# Fitting a helical minibinder to ribosomal protein bS6

A tyrosine on a loop of the small ribosomal subunit protein bS6 marks one edge of the site examined here. The site continues across several strands, where nonpolar side chains lie among charged ones, to a helix bearing lysine and arginine. A 66-residue minibinder covers it with two helices and a loop.

Target sequence: MRHYEIVLLVHPDQSEQVPAMLERYKTLVTAANGKVHRVEDWGRFQLAYMINKLAKAHYLCLNIECSKETLAEIETGFRFNDAVLRHLTVKRDKAETGPSAVMKRVEKEEARKSSQQETAA

Starting binder: GEEEELYREARESLRRYKKAAEDSKNPESARTLLHIALVYIIYALGIKDPLPEFSYEALMKVLDEQ

In silico complex, binder last:
Amino acid sequence: MRHYEIVLLVHPDQSEQVPAMLERYKTLVTAANGKVHRVEDWGRFQLAYMINKLAKAHYLCLNIECSKETLAEIETGFRFNDAVLRHLTVKRDKAETGPSAVMKRVEKEEARKSSQQETAA
Amino acid sequence: GEEEELYREARESLRRYKKAAEDSKNPESARTLLHIALVYIIYALGIKDPLPEFSYEALMKVLDEQ
């Protein structure tokens, strides 16, 4: 078993498929006695350049513990899913359970918006 | 402080992504790295765009000058 971090770029108009897609990957991991340590939904962000005439993607970050064989199965799923535009897989040396730097900023911005709405009312 | 820690975390994450992209020897991975780097620079670090160009070297220079 090894630790992996996978960043997924998903077609921005296919965000409704994200929950089912994530459940499929989680099931592949857990069925093979792995663990899903963290799942982050970063939201939609601008691409550095266009992919298939798309200017944005829906970004997800998965931190999993699984075998190389299970990882290969998951990555094969990316290639056969037209909603998955790109991915990058990083081997990690430990489980990552706390929020990423991106997710910390996303959460901080959501908290700021909620506070502003409360004071504006 | 908190912002300084976010910078450190973001730089460390991007270095891991860069190494993973280089180790894959897949040109698609290098292109994917650019998209991830943009998210880290603009959103995790709050550095405003536009960058003059979206190249990995330009994006990492912004991070290294932090």
């Amino acid at each position: 078993m090894r630790h992996y971090e996978i960043v997924l770029l998903v077609h921005p108009d296919q965000s409704e498929q994200v929950p089912a897609m994530l459940e499929r990957y989680k099931t592949l991991v857990t069925a093979a006695n792995g663990k899903v340590h963290r799942v982050e939904d970063w939201g939609r962000f601008q691409l550095a350049y266009m992919i298939n005439k798309l200017a944005k993607a829906h970004y997800l970050c998965l931190n999993i513990e699984c075998s190389k064989e299970t990882l290969a199965e998951i990555e094969t799923g990316f290639r056969f899913n037209d909603a998955v535009l790109r991915h990058l897989t990083v081997k990690r040396d430990k489980a990552e359970t706390g929020p990423s730097a991106v997710m910390k900023r996303v959460e901080k911005e959501e908290a700021r918006k909620s506070s502003q709405q409360e004071t504006a009312a | 402080g908190e912002e300084e820690e976010l910078y450190r975390e973001a730089r460390e994450s991007l270095r891991r992504y860069k190494k993973a992209a280089e180790d894959s020897k897949n040109p698609e991975s290098a292109r994917t790295l650019l998209h991830i780097a943009l998210v880290y620079i603009i959103y995790a670090l709050g550095i405003k765009d536009p960058l003059p160009e979206f190249s990995y070297e330009a994006l990492m220079k912004v991070l290294d000058e932090q």

All structures and binding effects described here are computed and await experimental confirmation. Each round mutates the parent sequence, meaning the best design so far.

## Round 1: Y17M/A20T

Variant Y17M/A20T has far lower predicted affinity than the parent sequence. On the binder's first helix, Y17 hydrogen-bonds to target E5 and rests on V7, L88 and V90, while A20 meets target V90. Methionine lacks the ring and hydroxyl, and threonine may crowd the strand, but the variant yields no reliable pose to check either idea.

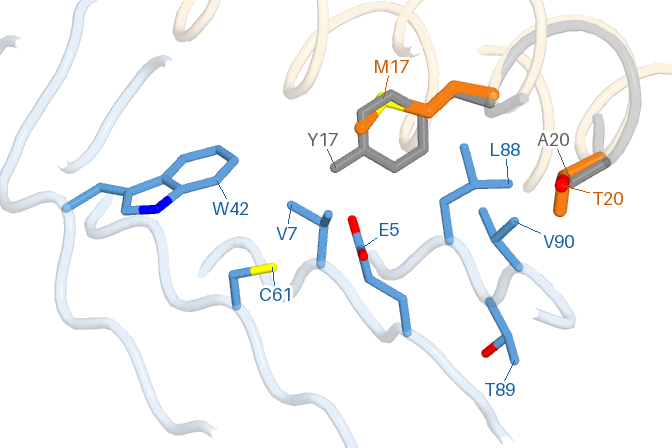
Y17M/A20T laid onto the parent pose near target E5, V7, L88 and V90, with old side chains gray, new ones orange and target residues blue. Here and below, any dashes link polar atoms that lie close in one sampled model; a bond that most other predictions lack is treated as absent in the text.

## Round 2: H35N/D49M/E53K

In the parent sequence, H35N/D49M/E53K seems favorable to predicted binding. On the second helix, H35 touches a broad patch and hydrogen-bonds to the backbone of target A48. N35 packs less widely but bonds to the backbones of both A48 and Y49, the loop tyrosine, while its own backbone bonds to target Y59. Binder positions 49 and 53 make no lasting contact, so the amide's fit to the loop is a plausible cause. All three mutations are carried forward.

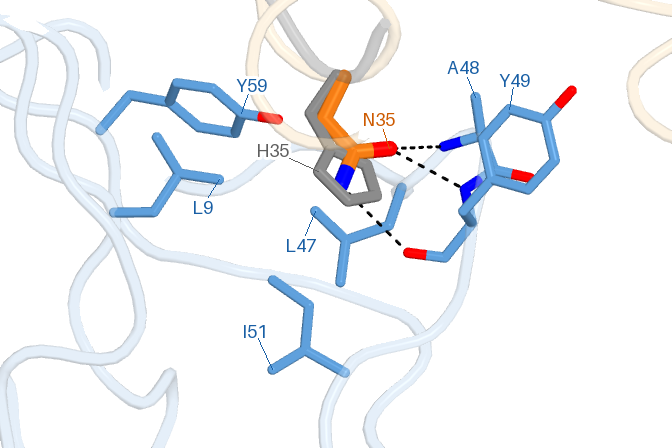
H35N beside target L47, A48, Y49 and Y59.

## Round 3: L34V/A44G

One would expect L34V/A44G to bind more weakly than the parent sequence. V34 still meets target Y49. Glycine, however, gives up the packing of A44 on target A101 and V102 and its backbone hydrogen bond to R105. It may also loosen the end of the second helix.

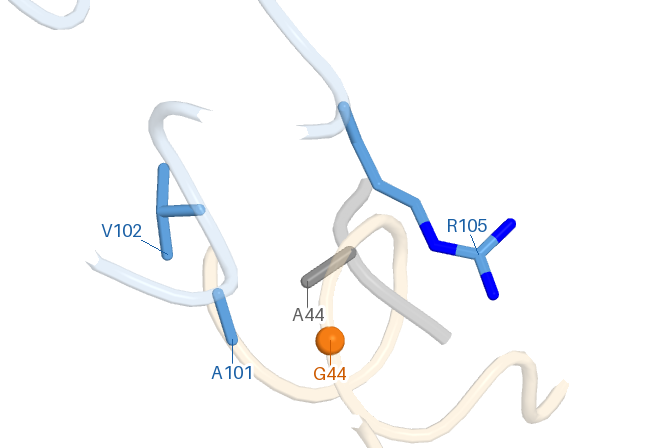
A44G near target A101, V102 and R105.

## Round 4: R16W/Y17W/T32F

R16W/Y17W/T32F is expected to weaken binding greatly. It removes a like-charge pairing between binder R16 and target R92, but also the Y17 hydroxyl that serves target E5. The three large rings may overfill the space above the strands, although no dependable complex emerges to show this.

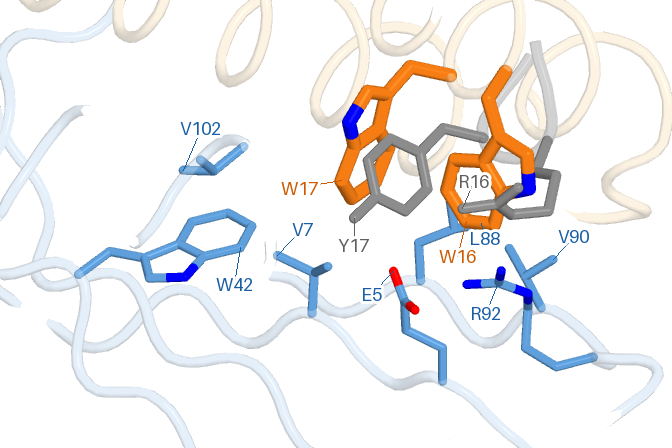
R16W and Y17W near target E5, V7, V90 and R92.

## Round 5: R31E/Y43R

The predicted affinity of R31E/Y43R is lower than that of the parent sequence. Binder position 31 trades packing on target Y49 for a salt bridge with R86. R43 keeps target F45 and bonds to the W42 backbone, but loses the tyrosine's contact with V106. The new polar links apparently fail to repay the lost packing.

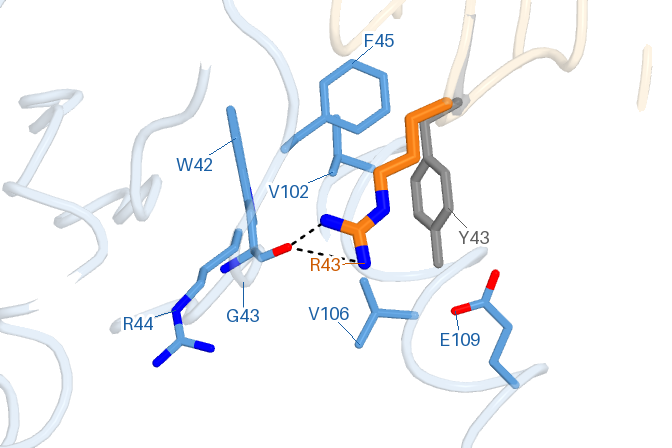
Y43R among target W42, F45 and V106.

## Round 6: A10F/Y43V/A44W

A10F/Y43V/A44W appears unfavorable to modelled binding. F10 reaches target A101, and V43 meets target F45, V102 and R105 but not V106. W44 merely grazes R105 and abandons the alanine's seat on A101 and V102, suggesting that this spot is too tight for an indole.

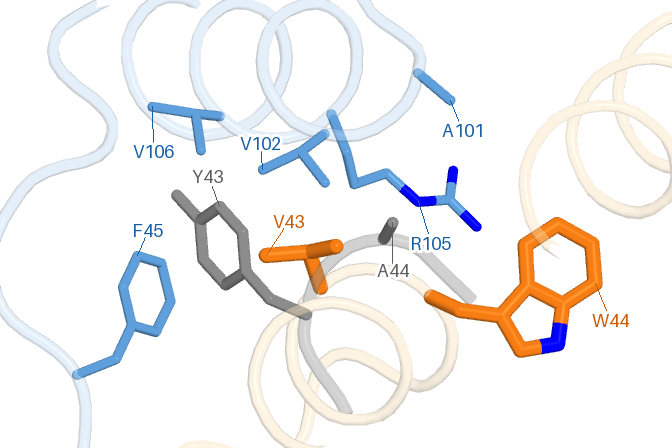
Y43V and A44W beside target F45, A101, V102 and R105.

## Round 7: L34I/P52M

One would expect L34I/P52M to bind more tightly than the parent sequence. I34 lies against target Y49 as leucine did, and M52, in the binder's loop, only brushes target A48. These contacts do not explain the gain. Both mutations are kept.

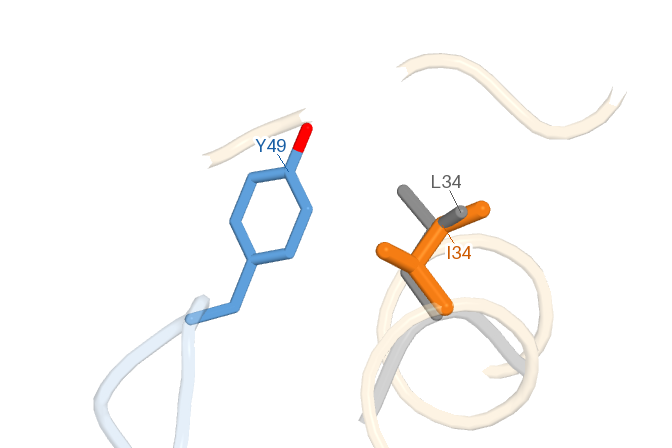
L34I beside target Y49.

## Round 8: T32D/N35I/Y43K

T32D/N35I/Y43K is expected to weaken binding sharply, and its placement on the target is uncertain. Isoleucine cannot reproduce the N35 side-chain hydrogen bonds, aspartate brings charge near target L9 and L88, and lysine replaces a ring lying on target F45, R105 and V106. Any of these could contribute.

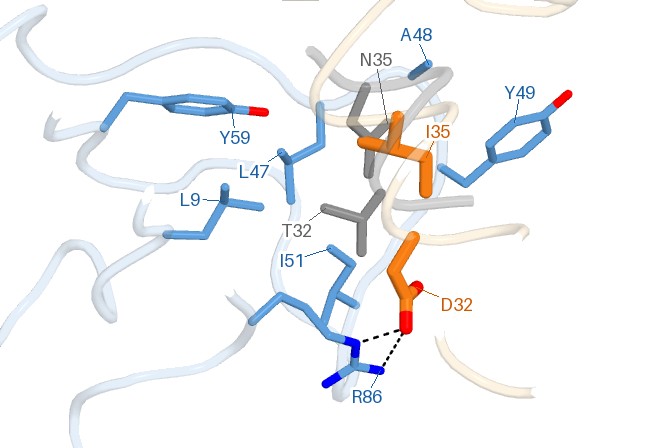
N35I and T32D near target L9, A48, Y49 and R86.

## Round 9: T32G/L33Y/I34L

Variant T32G/L33Y/I34L has much lower computed affinity than the parent sequence. G32 scarcely reaches the target, and L34 stays on target Y49. Y33 newly engages target L88 and the T89 backbone, yet binder Y17 loses its packing on E5 and V7, and binder A20 leaves V90. The added ring may pry the first helix off the strands.

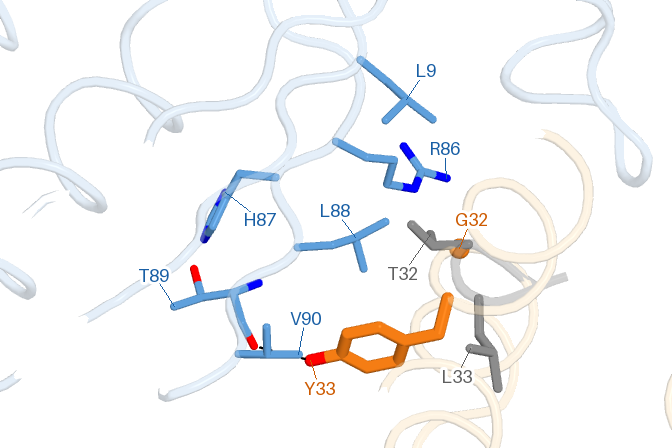
T32G and L33Y over target L88, T89 and V90.

## Round 10: T32A/I34L

T32A/I34L seems highly unfavorable to predicted binding. A32, like threonine, only skims target R86, H87 and L88, while L34 keeps target Y49 and adds A48. The contacts leave so large a loss unexplained.

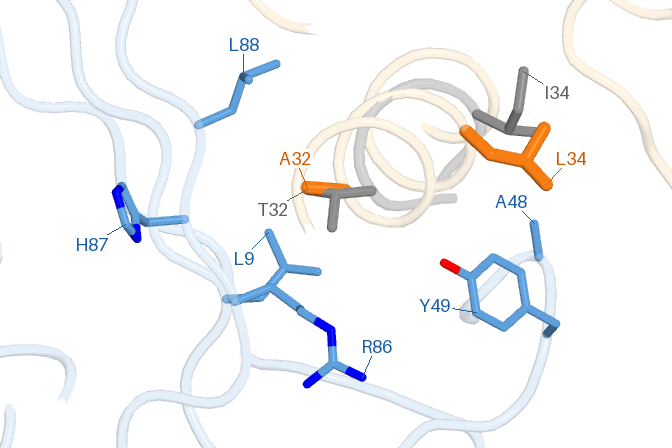
T32A/I34L near target A48, Y49, R86 and L88.

## Round 11: A20L/L38E/K53F

One would expect A20L/L38E/K53F to bind far more weakly than the parent sequence. A20 sits against target L88 and V90, where leucine may not fit. E38 introduces charge near target A48, and F53 replaces a lysine resting on target Y49. Without a trustworthy pose, the cause remains open.

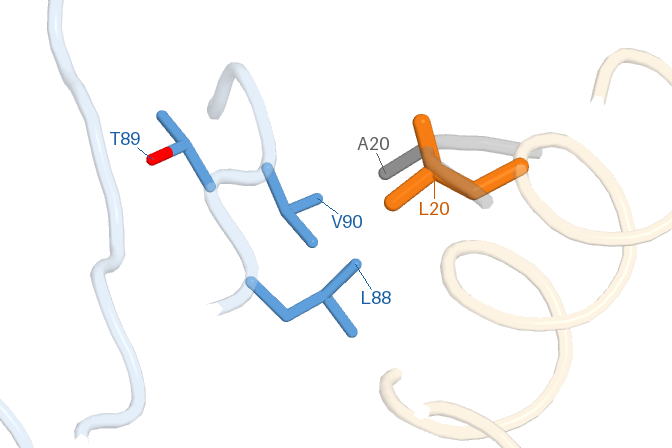
A20L facing target L88, T89 and V90.

## Round 12: R31E/T32L/F54Y

R31E/T32L/F54Y is expected to improve binding. Where threonine made glancing contact, L32 settles onto target L9, R86, H87 and L88. Binder positions 31 and 54 meet target Y49 much as before. Binder Y43 gains target V102, although N35 loses its bond to target Y59. Better nonpolar filling at position 32 is the likeliest reason, and all three mutations enter the parent sequence.

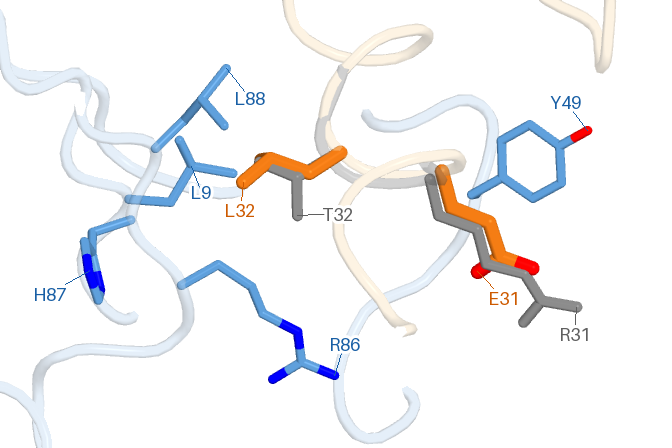
T32L and R31E with target L9, Y49, R86, H87 and L88.

## Round 13: Y43M/L51I

Predicted affinity for Y43M/L51I is far below that of the parent sequence. Y43 spans target F45, V102, R105 and V106, and its backbone bonds to R105. M43 retains only F45. Since I51 preserves the contacts with target Q46 and A48, the missing ring is the stronger suspect.

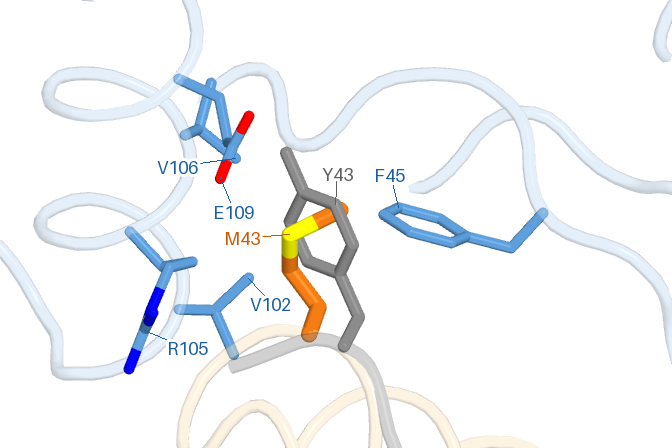
Y43M beside target F45, V102, R105 and V106.

## Round 14: A20R/L32I/M52E

A20R/L32I/M52E appears strongly unfavorable to modelled binding. R20 bonds to the backbone of target T89 but gives up L88, E52 makes no steady contact, and binder N35 loses its hold on target Y49. I32 touches the same residues as leucine. Bulk at position 20 or altered branching at 32 may shift the binder.

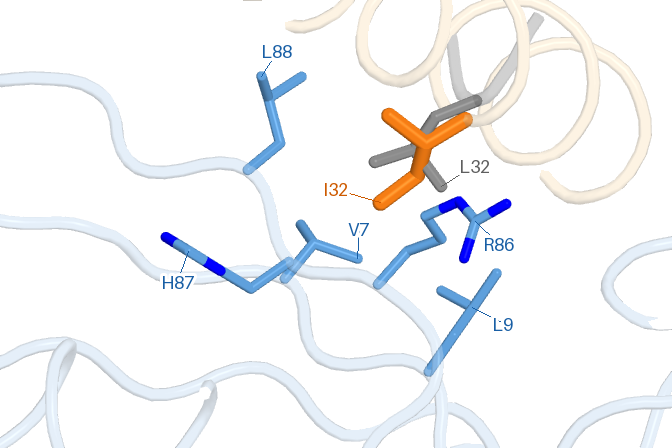
L32I over target L9, R86, H87 and L88.

## Round 15: I34L/N35H/K53P

One would expect I34L/N35H/K53P to bind much more weakly than the parent sequence. L34 and H35 touch more of the target loop, but the hydrogen bond to its Y49 backbone disappears, as does the packing of binder K53 on Y49. As in round 2, matching the backbone seems to matter more than broad contact.

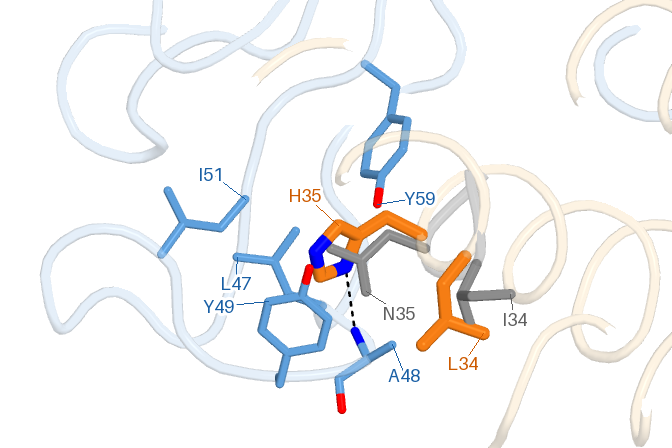
N35H and I34L along target L47, A48, Y49 and I51.

## Round 16: E31R/Y43I

E31R/Y43I is expected to weaken binding. Either residue at binder position 31 rests on target Y49. I43 holds only target F45, and the loss probably reflects its failure to reach the target helix.

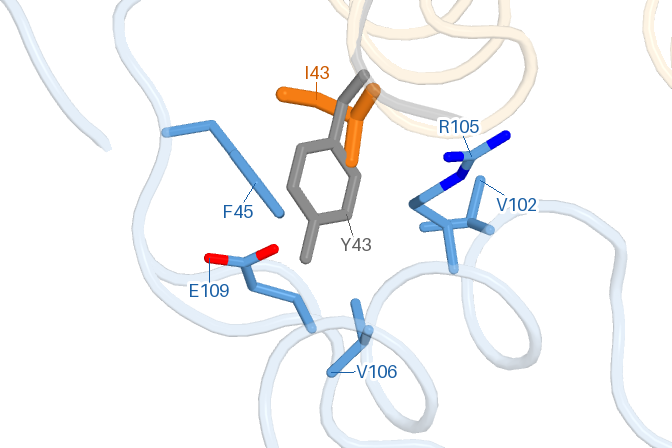
Y43I near target F45, V102, R105 and V106.

## Round 17: E28F/Y43Q

Variant E28F/Y43Q has far lower predicted affinity than the parent sequence. F28, early in the second helix, still lies on target R86 but cannot form the glutamate's salt bridge. Q43 keeps target F45 alone. Both losses may count.

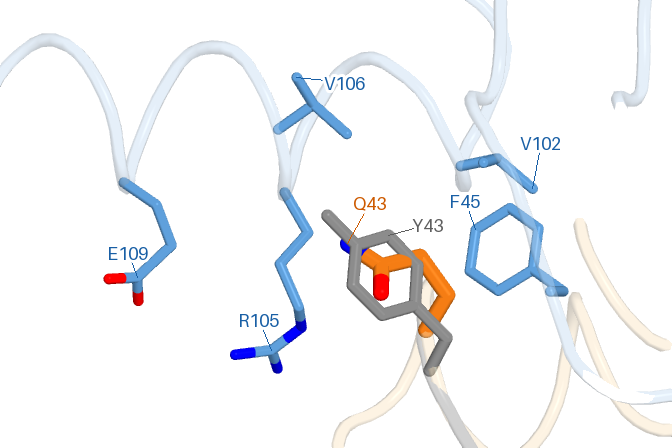
Y43Q with target F45, V102, R105 and V106.

## The resulting design

The best design is the one from round 12, predicted to bind far better than the start. It carries R31E/T32L/L34I/H35N/D49M/P52M/E53K/F54Y.

Final binder: GEEEELYREARESLRRYKKAAEDSKNPESAELLINIALVYIIYALGIKMPLMKYSYEALMKVLDEQ

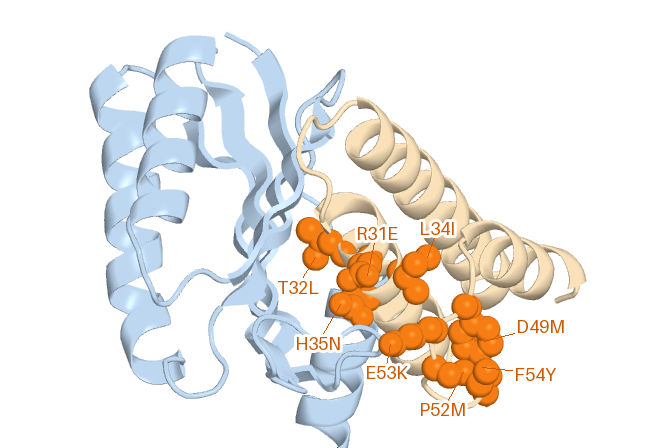
The final complex, with the target pale blue, the binder pale orange and side chains that differ from the start as orange spheres.

## What bS6 asks of a binder

Because mutations always come in groups here, preferences at single positions are inferences. Over the target strands, the predictions favor a binder with tyrosine at 17 to pair with E5, a small alanine at 20, leucine at 32 to cover L9 and L88, and glutamate at 28 opposite R86. At the target loop, they favor asparagine at binder position 35 to bond with the backbone, and isoleucine at 34 against Y49. Toward the target helix, they favor tyrosine at binder position 43, bridging from target F45 to V106, followed by alanine at 44. Binder I36, V39 and Y40 complete the nonpolar face but are untested.

The predictions disfavor enlarging binder A20 or A44, placing glycine at 32 or 44, adding a ring at 33, and replacing Y17 or Y43. Added contacts tend not to help when they cost existing packing or hydrogen bonds.